# A nanobody against Sediminicola dihydroorotase

The starting design was a 125-residue nanobody directed at dihydroorotase from Sediminicola. All structures and outcomes here were predicted computationally, and none was checked by experiment.

Target sequence: MRTFLFAIFLFCSTNAAMAQKNDIQISKGSIYKISEPTGHTYKHIDFPRRNIIIKRGAIANYNSLVGMDIVVKELIMNADGSTTAIIARKDGRPFFRFYPTVEANLEKALAIGELKKS

Starting nanobody: DVQLVESGGGSVQAGGSLRLSCAASGKISSKYFMGWFRQAPGKEREGVAAGAFSNGFRYYADSVKGRFTVSLDNAENTVYLQMNSLKPEDTALYYCAAASRWYRSRPTPEMVDYWGQGTQVTVSS

The predicted pose of the binder on its target:
């Protein structure tokens, strides 16, 4: 009995599609770092306004946020096609003593440099 | 204000089909997701299927995937639910719903802005 072995080297490795550098995969539990605001406050992270923070008895210093890690708690789809993230500090402490979470447009905040990948 | 009027409920044998309709008053096209929730006796209201007028987004609960199809008619301001291969466990009161936002994972009743009155679907074995 003679057996013929056809060794066909099928490289069935599907190369993972090269992710675009700007193609950010956002999910619950994702971690980002707060960077510099693009103006007097953040444009794409909805922190409370200064007067609201002060009235509640906290210091309204947006620069104090720089370097904080945040975690995505929830993702919300808006009917206009945009996505909103509910974010919290990774260390579990509230923003400005009183705000456990804030809403953000993560895609725009990353694009403009208000958030960075960790 | 938005008012939602459902129709098309009824009784059907297992394996049969029904088509629900929900007509909305007012301008809702790009402002709202529209979809369907259901509630069986003694159970919590759950999201079934939903879509957006503004894009091609569609949601289906795992229990109805491949059997139910949601469709939207922007000109008539109407959402439909085509229910095929119906099972007795699909028996419930079906509610039309409109919401401007909801969680990406699934629609939840807490985020619904407007509800219809509900239409009964009964599937006998």
């Amino acid at each position: 009995m003679r057996t013929f072995l056809f060794a066909i080297f099928l490289f069935c490795s599907t190369n993972a599609a090269m992710a675009q550098k700007n193609d950010i995969q956002i999910s619950k539990g994702s971690i980002y770092k707060i960077s510099e605001p693009t103006g007097h406050t953040y444009k794409h992270i909805d922190f409370p306004r200064r007067n609201i923070i002060i009235k509640r008895g906290a210091i309204a210093n947006y620069n104090s946020l720089v370097g904080m890690d945040i975690v995505v708690k929830e993702l919300i789809m808006n009917a206009d096609g945009s996505t909103t993230a509910i974010i919290a500090r990774k260390d579990g402490r509230p923003f400005f003593r009183f705000y456990p979470t804030v809403e953000a447009n993560l895609e725009k905040a990353l694009a403009i440099g208000e958030l960075k990948k960790s | 204000d938005v008012q939602l009027v459902e129709s098309g409920g009824g009784s059907v044998q297992a394996g049969g089909s029904l088509r629900l309709s929900c007509a909305a008053s007012g301008k809702i096209s790009s402002k709202y997701f529209m979809g369907w929730f259901r509630q069986a006796p003694g159970k919590e209201r759950e999201g079934v299927a939903a879509g957006a007028f503004s894009n091609g987004f569609r949601y289906y609960a795992d229990s109805v995937k491949g059997r139910f199809t949601v469709s939207l008619d922007n000109a008539e301001n109407t959402v439909y639910l085509q229910m095929n291969s119906l099972k007795p466990e699909d028996t419930a009161l079906y509610y039309c719903a409109a919401a401007s936002r909801w969680y990406r994972s699934r629609p939840t009743p807490e985020m619904v802005d407007y509800w219809g009155q509900g239409t009964q679907v009964t599937v006998s074995s």

Numbering runs sequentially along each chain, without an antibody scheme. The nanobody's CDR3 lay along the target strand around Met77, with Ser100, Trp102 and Arg104 making backbone-to-backbone hydrogen bonds to target Ala79, Met77 and Leu75, respectively. Binder Arg101 and Tyr103 rested on target Ile76, while Phe33 in CDR1 and Phe57 in CDR2 met target Met77.

Each trial made two substitutions in the reference, the best design up to that point, and was judged against it.

## 1. Binder positions 28 and 104

The first trial was p.Ile28Thr + p.Arg104Ile. Ile28, in CDR1, had no lasting target contact. Arg104 lay against target Leu75 and Met77 and hydrogen-bonded to the backbones of Leu75 and Ile26.

The calculation disfavored the pair. Ile104 kept the Leu75 bond and added packing on Ile76, but lost the Ile26 bond. That loss may have mattered, although Thr28, still away from the target, could have affected its own loop.

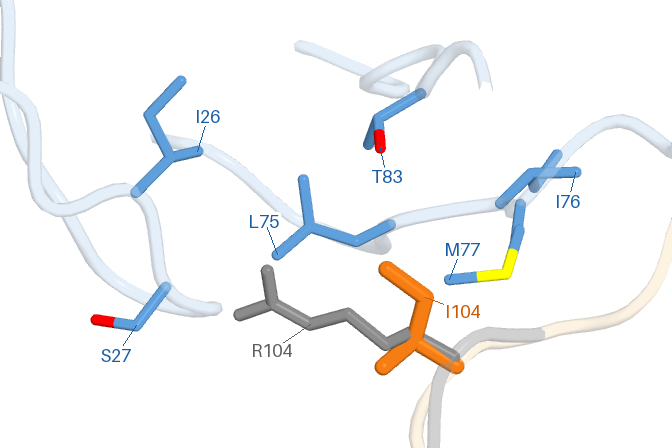
Binder p.Arg104Ile beside target Ile26, Leu75, Ile76 and Met77, with the old side chain gray, the new one orange and target residues blue. These views use one predicted model apiece and draw its polar contacts as dashes; the text follows the consensus of the predictions, so the two can differ.

## 2. Binder positions 33 and 104

In p.Phe33Tyr + p.Arg104Ile, the same arginine was replaced along with Phe33, whose ring covered target Met77, Asn78 and Ala79.

This variant was strongly disfavored, and no reliable binding arrangement emerged. Since Ile104 had docked in trial 1, the added hydroxyl at position 33 may have compounded the difficulty.

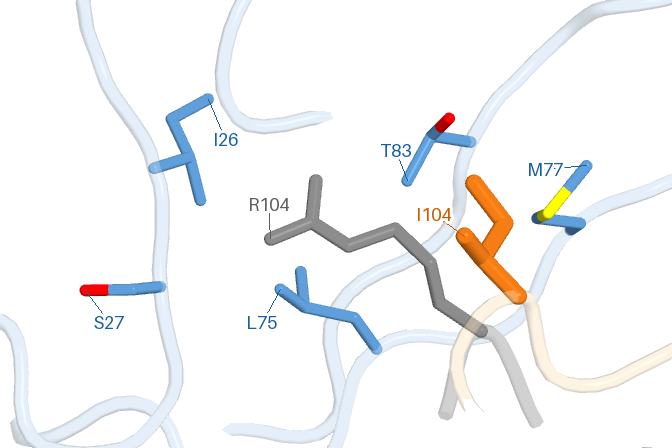
Binder p.Arg104Ile overlaid near target Ile26, Leu75 and Met77.

## 3. Binder positions 101 and 104

Both interface arginines of CDR3 changed in p.Arg101Gly + p.Arg104Leu. Arg101 had packed against target Ile76, hydrogen-bonded to Asn78 and formed a salt bridge with target Glu103; Arg104 had bonded to Ile26 and Leu75.

Affinity was expected to fall sharply. The model could not place the binder with confidence. Glycine offers neither charge nor side-chain packing and loosens the backbone, all plausible costs.

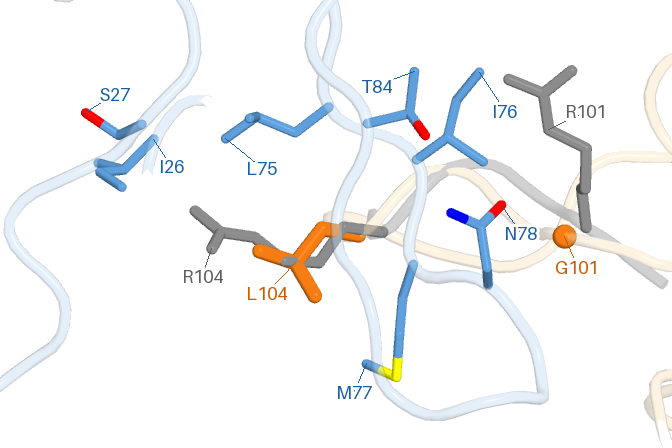
Binder p.Arg101Gly + p.Arg104Leu near target Ile26, Leu75, Ile76, Met77 and Asn78.

## 4. Binder positions 33 and 104

Next came p.Phe33Tyr + p.Arg104Met, altering the ring over target Met77 to Ala79 and the arginine that reached target Ile26.

The result was disfavored by the calculation. In a shifted pose, Tyr33 bonded to the Asn78 backbone, Met104 packed against target Ile24, Leu75 and Met77, and binder Ser105 gained a hydrogen bond to Glu74. These gains apparently did not offset the displacement or the missing Ile26 bond.

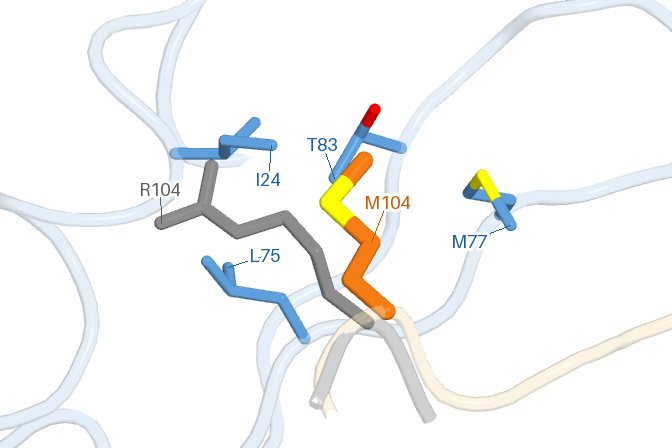
Binder p.Arg104Met overlaid near target Ile24, Leu75 and Met77.

## 5. Binder positions 101 and 104

With p.Arg101Pro + p.Arg104His, the side chains that engaged target Glu103 and Ile26 were again replaced.

The calculation strongly disfavored this combination and gave no dependable pose. Proline cannot form a salt bridge, and its ring may have distorted the stretch of CDR3 that paired with the target strand.

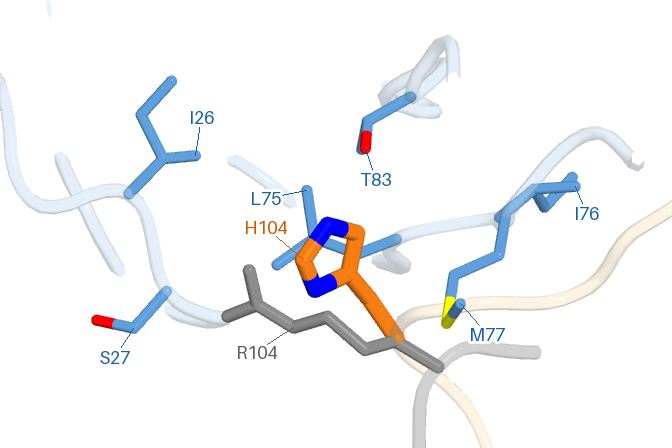
Binder p.Arg104His overlaid near target Ile26, Leu75, Ile76 and Met77.

## 6. Binder positions 30 and 33

Two CDR1 residues changed in p.Ser30Asn + p.Phe33Lys. Ser30 only grazed target Ala79 and Asp80, whereas Phe33 sat on Met77 to Ala79.

A large reduction in affinity was predicted, with the binder's placement left uncertain. A charged lysine may have suited this partly nonpolar patch poorly, though its effect was not separated from that of Asn30.

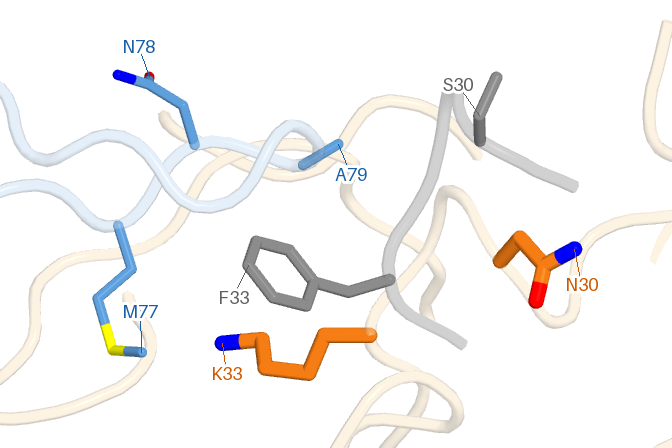
Binder p.Ser30Asn + p.Phe33Lys near target Met77, Asn78 and Ala79.

## 7. Binder positions 33 and 102

The substitutions p.Phe33Asn + p.Trp102Thr removed two aromatic rings. Phe33 had packed on target Met77 to Ala79, and Trp102 had paired with Met77 through its backbone.

The calculation favored this design, which became the reference. Asn33 hydrogen-bonded to the Met77 backbone, and Thr102 preserved the strand pairing. Binder Ser54 gained a bond to the target Gly81 backbone, while Arg101 lost its bond to Asn78. Smaller side chains may have let the target's loop settle closer to CDR2, but neither substitution could be credited alone.

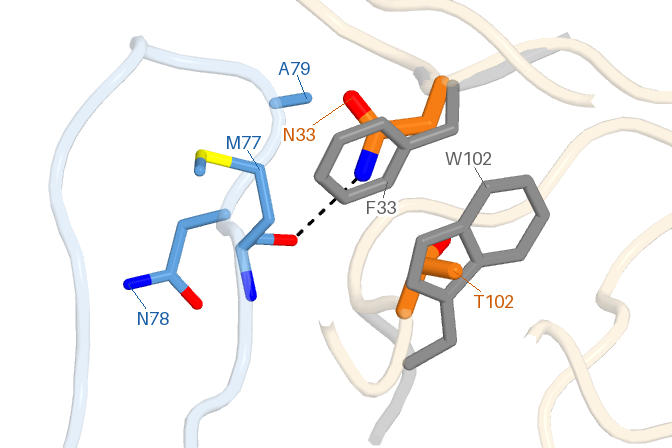
Binder p.Phe33Asn + p.Trp102Thr overlaid near target Met77, Asn78 and Ala79.

## 8. Binder positions 57 and 105

This trial introduced p.Phe57Asp + p.Ser105Thr. In the reference, Phe57 leaned on target Met77 and Ser105 hydrogen-bonded to target Glu74.

The pair was expected to reduce affinity greatly, and no convincing complex formed. Threonine retains a hydroxyl, so the likelier cause was exchanging a nonpolar ring for a charge beside methionine.

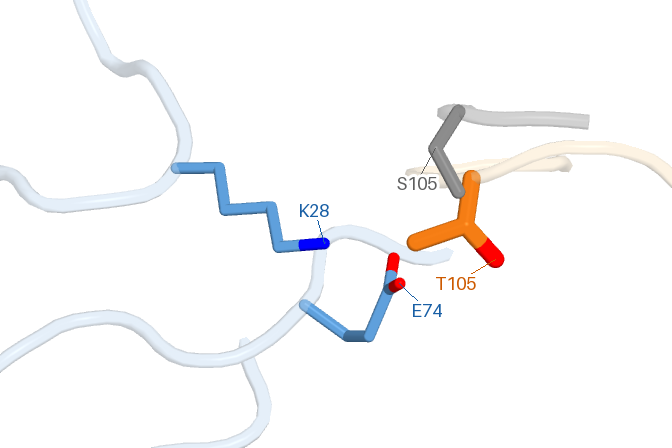
Binder p.Ser105Thr overlaid near target Lys28 and Glu74.

## 9. Binder positions 101 and 104

Before p.Arg101Ala + p.Arg104Glu, Arg101 contacted target Ile76 and Glu103, while Arg104 by now engaged only target Leu75.

The variant was heavily disfavored. Its pose was unresolved, perhaps because it gave up the salt bridge and brought a negative charge to an already acidic site.

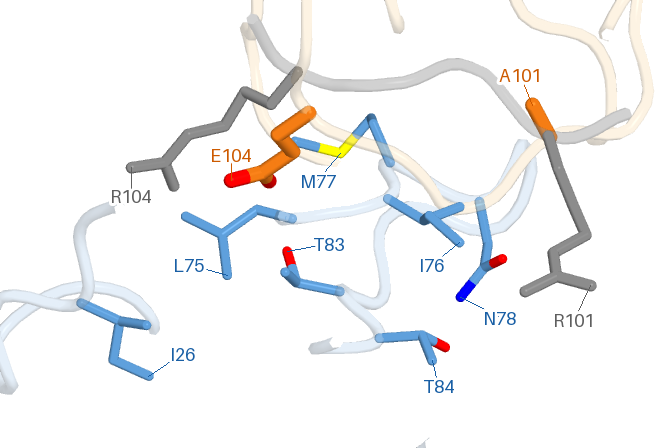
Binder p.Arg101Ala + p.Arg104Glu overlaid near target Leu75, Ile76, Met77 and Asn78.

## 10. Binder positions 104 and 106

In p.Arg104Leu + p.Arg106Gly, one replaced arginine had packed and backbone-paired with target Leu75; the other, Arg106, had no persistent target contact.

These substitutions were expected to enhance affinity, and both entered the reference. Leu104 kept the backbone bond and packed against Leu75, Ile76 and Met77, and binder Asn55 also met Met77. Leucine plausibly suited this hydrophobic surface. However, Ile104 had made the same contacts in trial 1 without benefit, so side-chain shape, the earlier substitutions or flexibility from the noncontacting Gly106 may have mattered. Leucine's presence here also pointed to Gly101 as the likelier problem in trial 3.

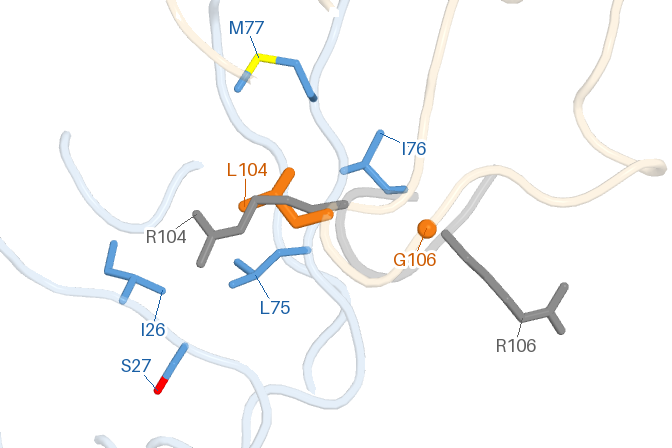
Binder p.Arg104Leu + p.Arg106Gly near target Ile26, Leu75, Ile76 and Met77.

## 11. Binder positions 100 and 102

The pair p.Ser100Val + p.Thr102Val altered residues whose backbones bonded to target Ala79 and Met77, respectively.

Predicted affinity was essentially unchanged, and the reference stayed. Both bonds survived, and Val102 added packing on Met77. Main-chain bonds need no particular side chain, which probably explained the tolerance for small, strand-compatible valines.

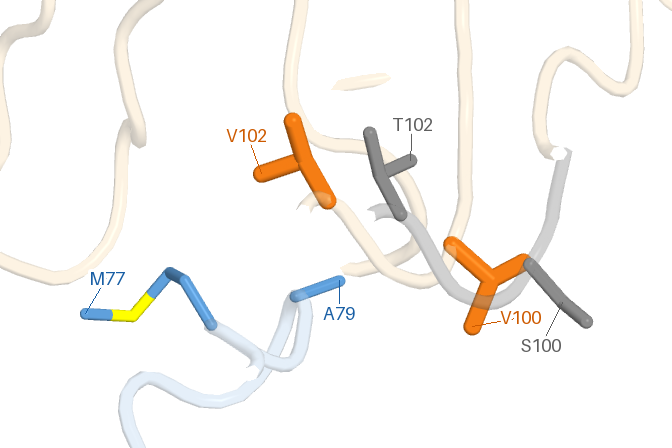
Binder p.Ser100Val + p.Thr102Val near target Met77 and Ala79.

## 12. Binder positions 33 and 102

The original aromatics returned in p.Asn33Phe + p.Thr102Trp, replacing two residues that each hydrogen-bonded to the target Met77 backbone.

The calculation disfavored this by a wide margin. Both rings packed on Met77, and binder Leu104 and Ser105 gained backbone bonds to target Glu74. However, the Asn33 bond disappeared, binder Ser54 lost target Asp80 and Gly81, and Asn55 left Met77. The bulk seemed to hold CDR2 away, consistent with trial 7.

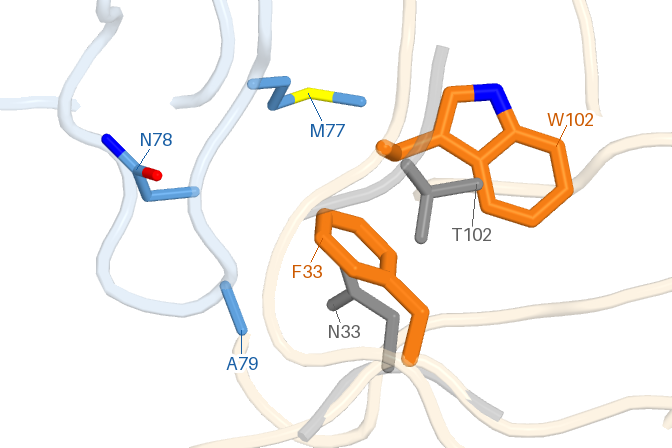
Binder p.Asn33Phe + p.Thr102Trp overlaid near target Met77, Asn78 and Ala79.

## 13. Binder positions 33 and 57

Both side chains grew in p.Asn33Lys + p.Phe57Trp. Asn33 had bonded to the backbone of target Met77, and Phe57 had packed against that residue.

Reduced affinity was expected. Both new residues touched Met77, Lys33 and Arg101 bonded to target Asn78, and binder Lys31 reached Ala79. Yet Ser54 lost its contacts with target Ala79, Asp80 and Gly81, again suggesting that larger residues disturbed the fit of CDR2.

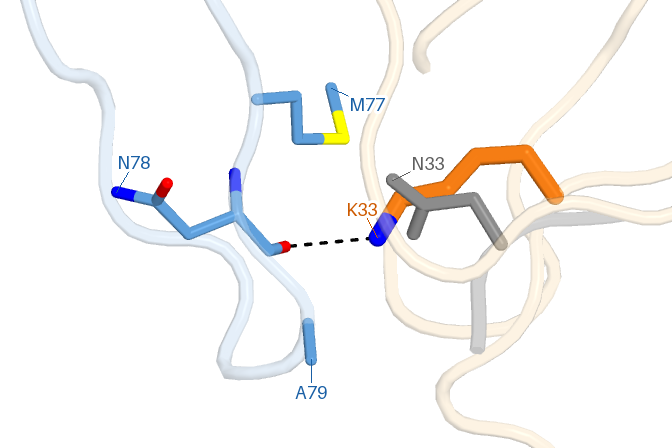
Binder p.Asn33Lys near target Met77, Asn78 and Ala79.

## 14. Binder positions 100 and 101

Neighbors changed together in p.Ser100Met + p.Arg101Lys. Ser100 had paired with the target Ala79 backbone, and Arg101 had contacted target Ile76 and Glu103.

This design was strongly disfavored. Met100 kept the backbone bond and Lys101 still lay on Ile76, but the salt bridge vanished. Positive charge alone seemed insufficient, perhaps because lysine lacks arginine's reach and forked tip, although methionine's bulk could also have contributed.

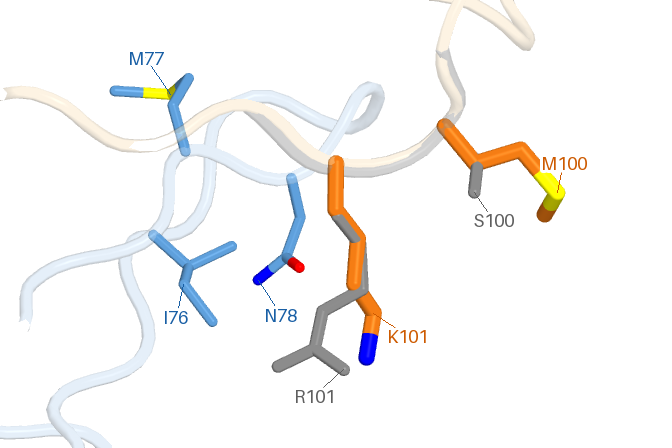
Binder p.Ser100Met + p.Arg101Lys overlaid near target Ile76, Met77 and Asn78.

## 15. Binder positions 102 and 104

Two starting residues were restored by p.Thr102Trp + p.Leu104Arg. Thr102 had paired with target Met77, while Leu104 had paired with Leu75 and covered Leu75 to Met77.

The change was expected to reduce affinity. Both backbone bonds held, Trp102 packed on Met77 and Asn33 touched Ala79, but Arg104 reached only Leu75 and binder Asn55 lost Met77. Poorer hydrophobic coverage or crowding by tryptophan could have been responsible.

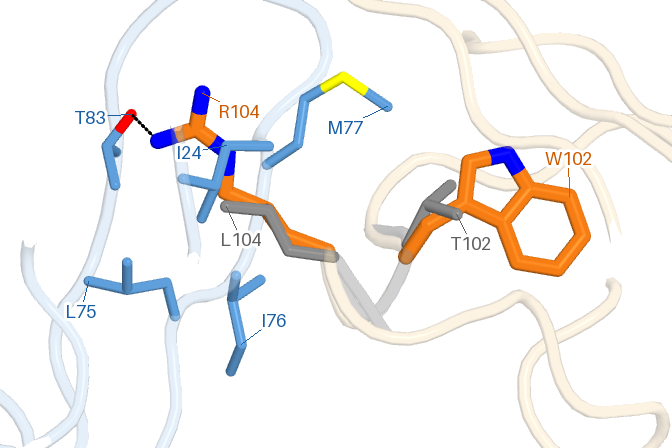
Binder p.Thr102Trp + p.Leu104Arg overlaid near target Leu75, Ile76 and Met77.

## 16. Binder positions 52 and 103

In p.Ala52Ser + p.Tyr103His, the CDR2 alanine had only brushed target Met77, whereas the tyrosine had rested on target Glu74 and Ile76.

The calculation disfavored the variant. Ser52 remained marginal, and His103 packed and hydrogen-bonded with Glu74 but no longer covered Ile76. Binder Ser54 also lost its Gly81 bond. The new polar contact apparently did not repay those losses.

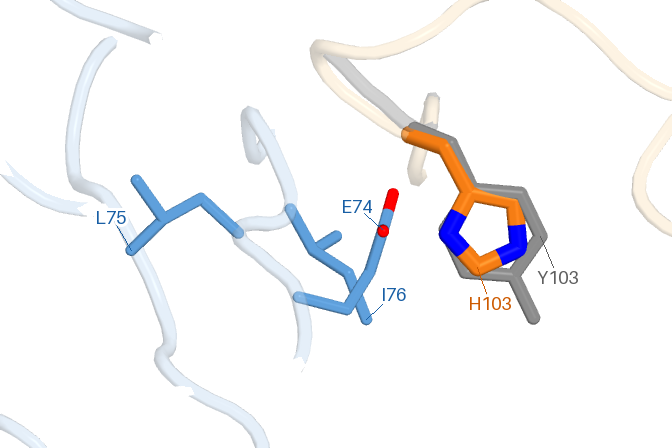
Binder p.Tyr103His overlaid near target Glu74, Leu75 and Ile76.

## What the predictions favored

The best design came from trial 10 and carried p.Phe33Asn + p.Trp102Thr + p.Arg104Leu + p.Arg106Gly. It was strongly favored over the start, with a confidently predicted interface.

Final nanobody: DVQLVESGGGSVQAGGSLRLSCAASGKISSKYNMGWFRQAPGKEREGVAAGAFSNGFRYYADSVKGRFTVSLDNAENTVYLQMNSLKPEDTALYYCAAASRTYLSGPTPEMVDYWGQGTQVTVSS

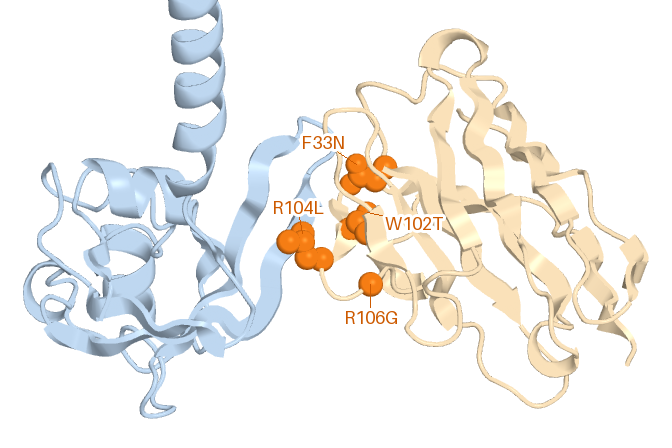
The whole final complex, with the target pale blue, the binder pale orange and side chains differing from the start as orange spheres.

The predictions favored a binder that paired with the target's strand, using the backbones of positions 100, 102 and 104 against target Ala79, Met77 and Leu75. Small residues suited positions 100 and 102, and leucine suited 104 alongside Gly106. Arginine at 101 bridged to target Glu103, and every variant replacing it was strongly disfavored, though each carried a second substitution. Binder Tyr103 covered target Ile76, and Ser105 supplied a hydroxyl for Glu74.

Around target Met77, the favored arrangement combined a compact, polar Asn33 with a nonpolar Phe57, apparently leaving room for binder Ser54 and Asn55 to hydrogen-bond to the target backbone at Ala79 and Gly81. The calculations argued against bulky residues at 33 and 102, acidic residues at 57 or 104, and extra contacts gained at the expense of the salt bridge or the fit of CDR2.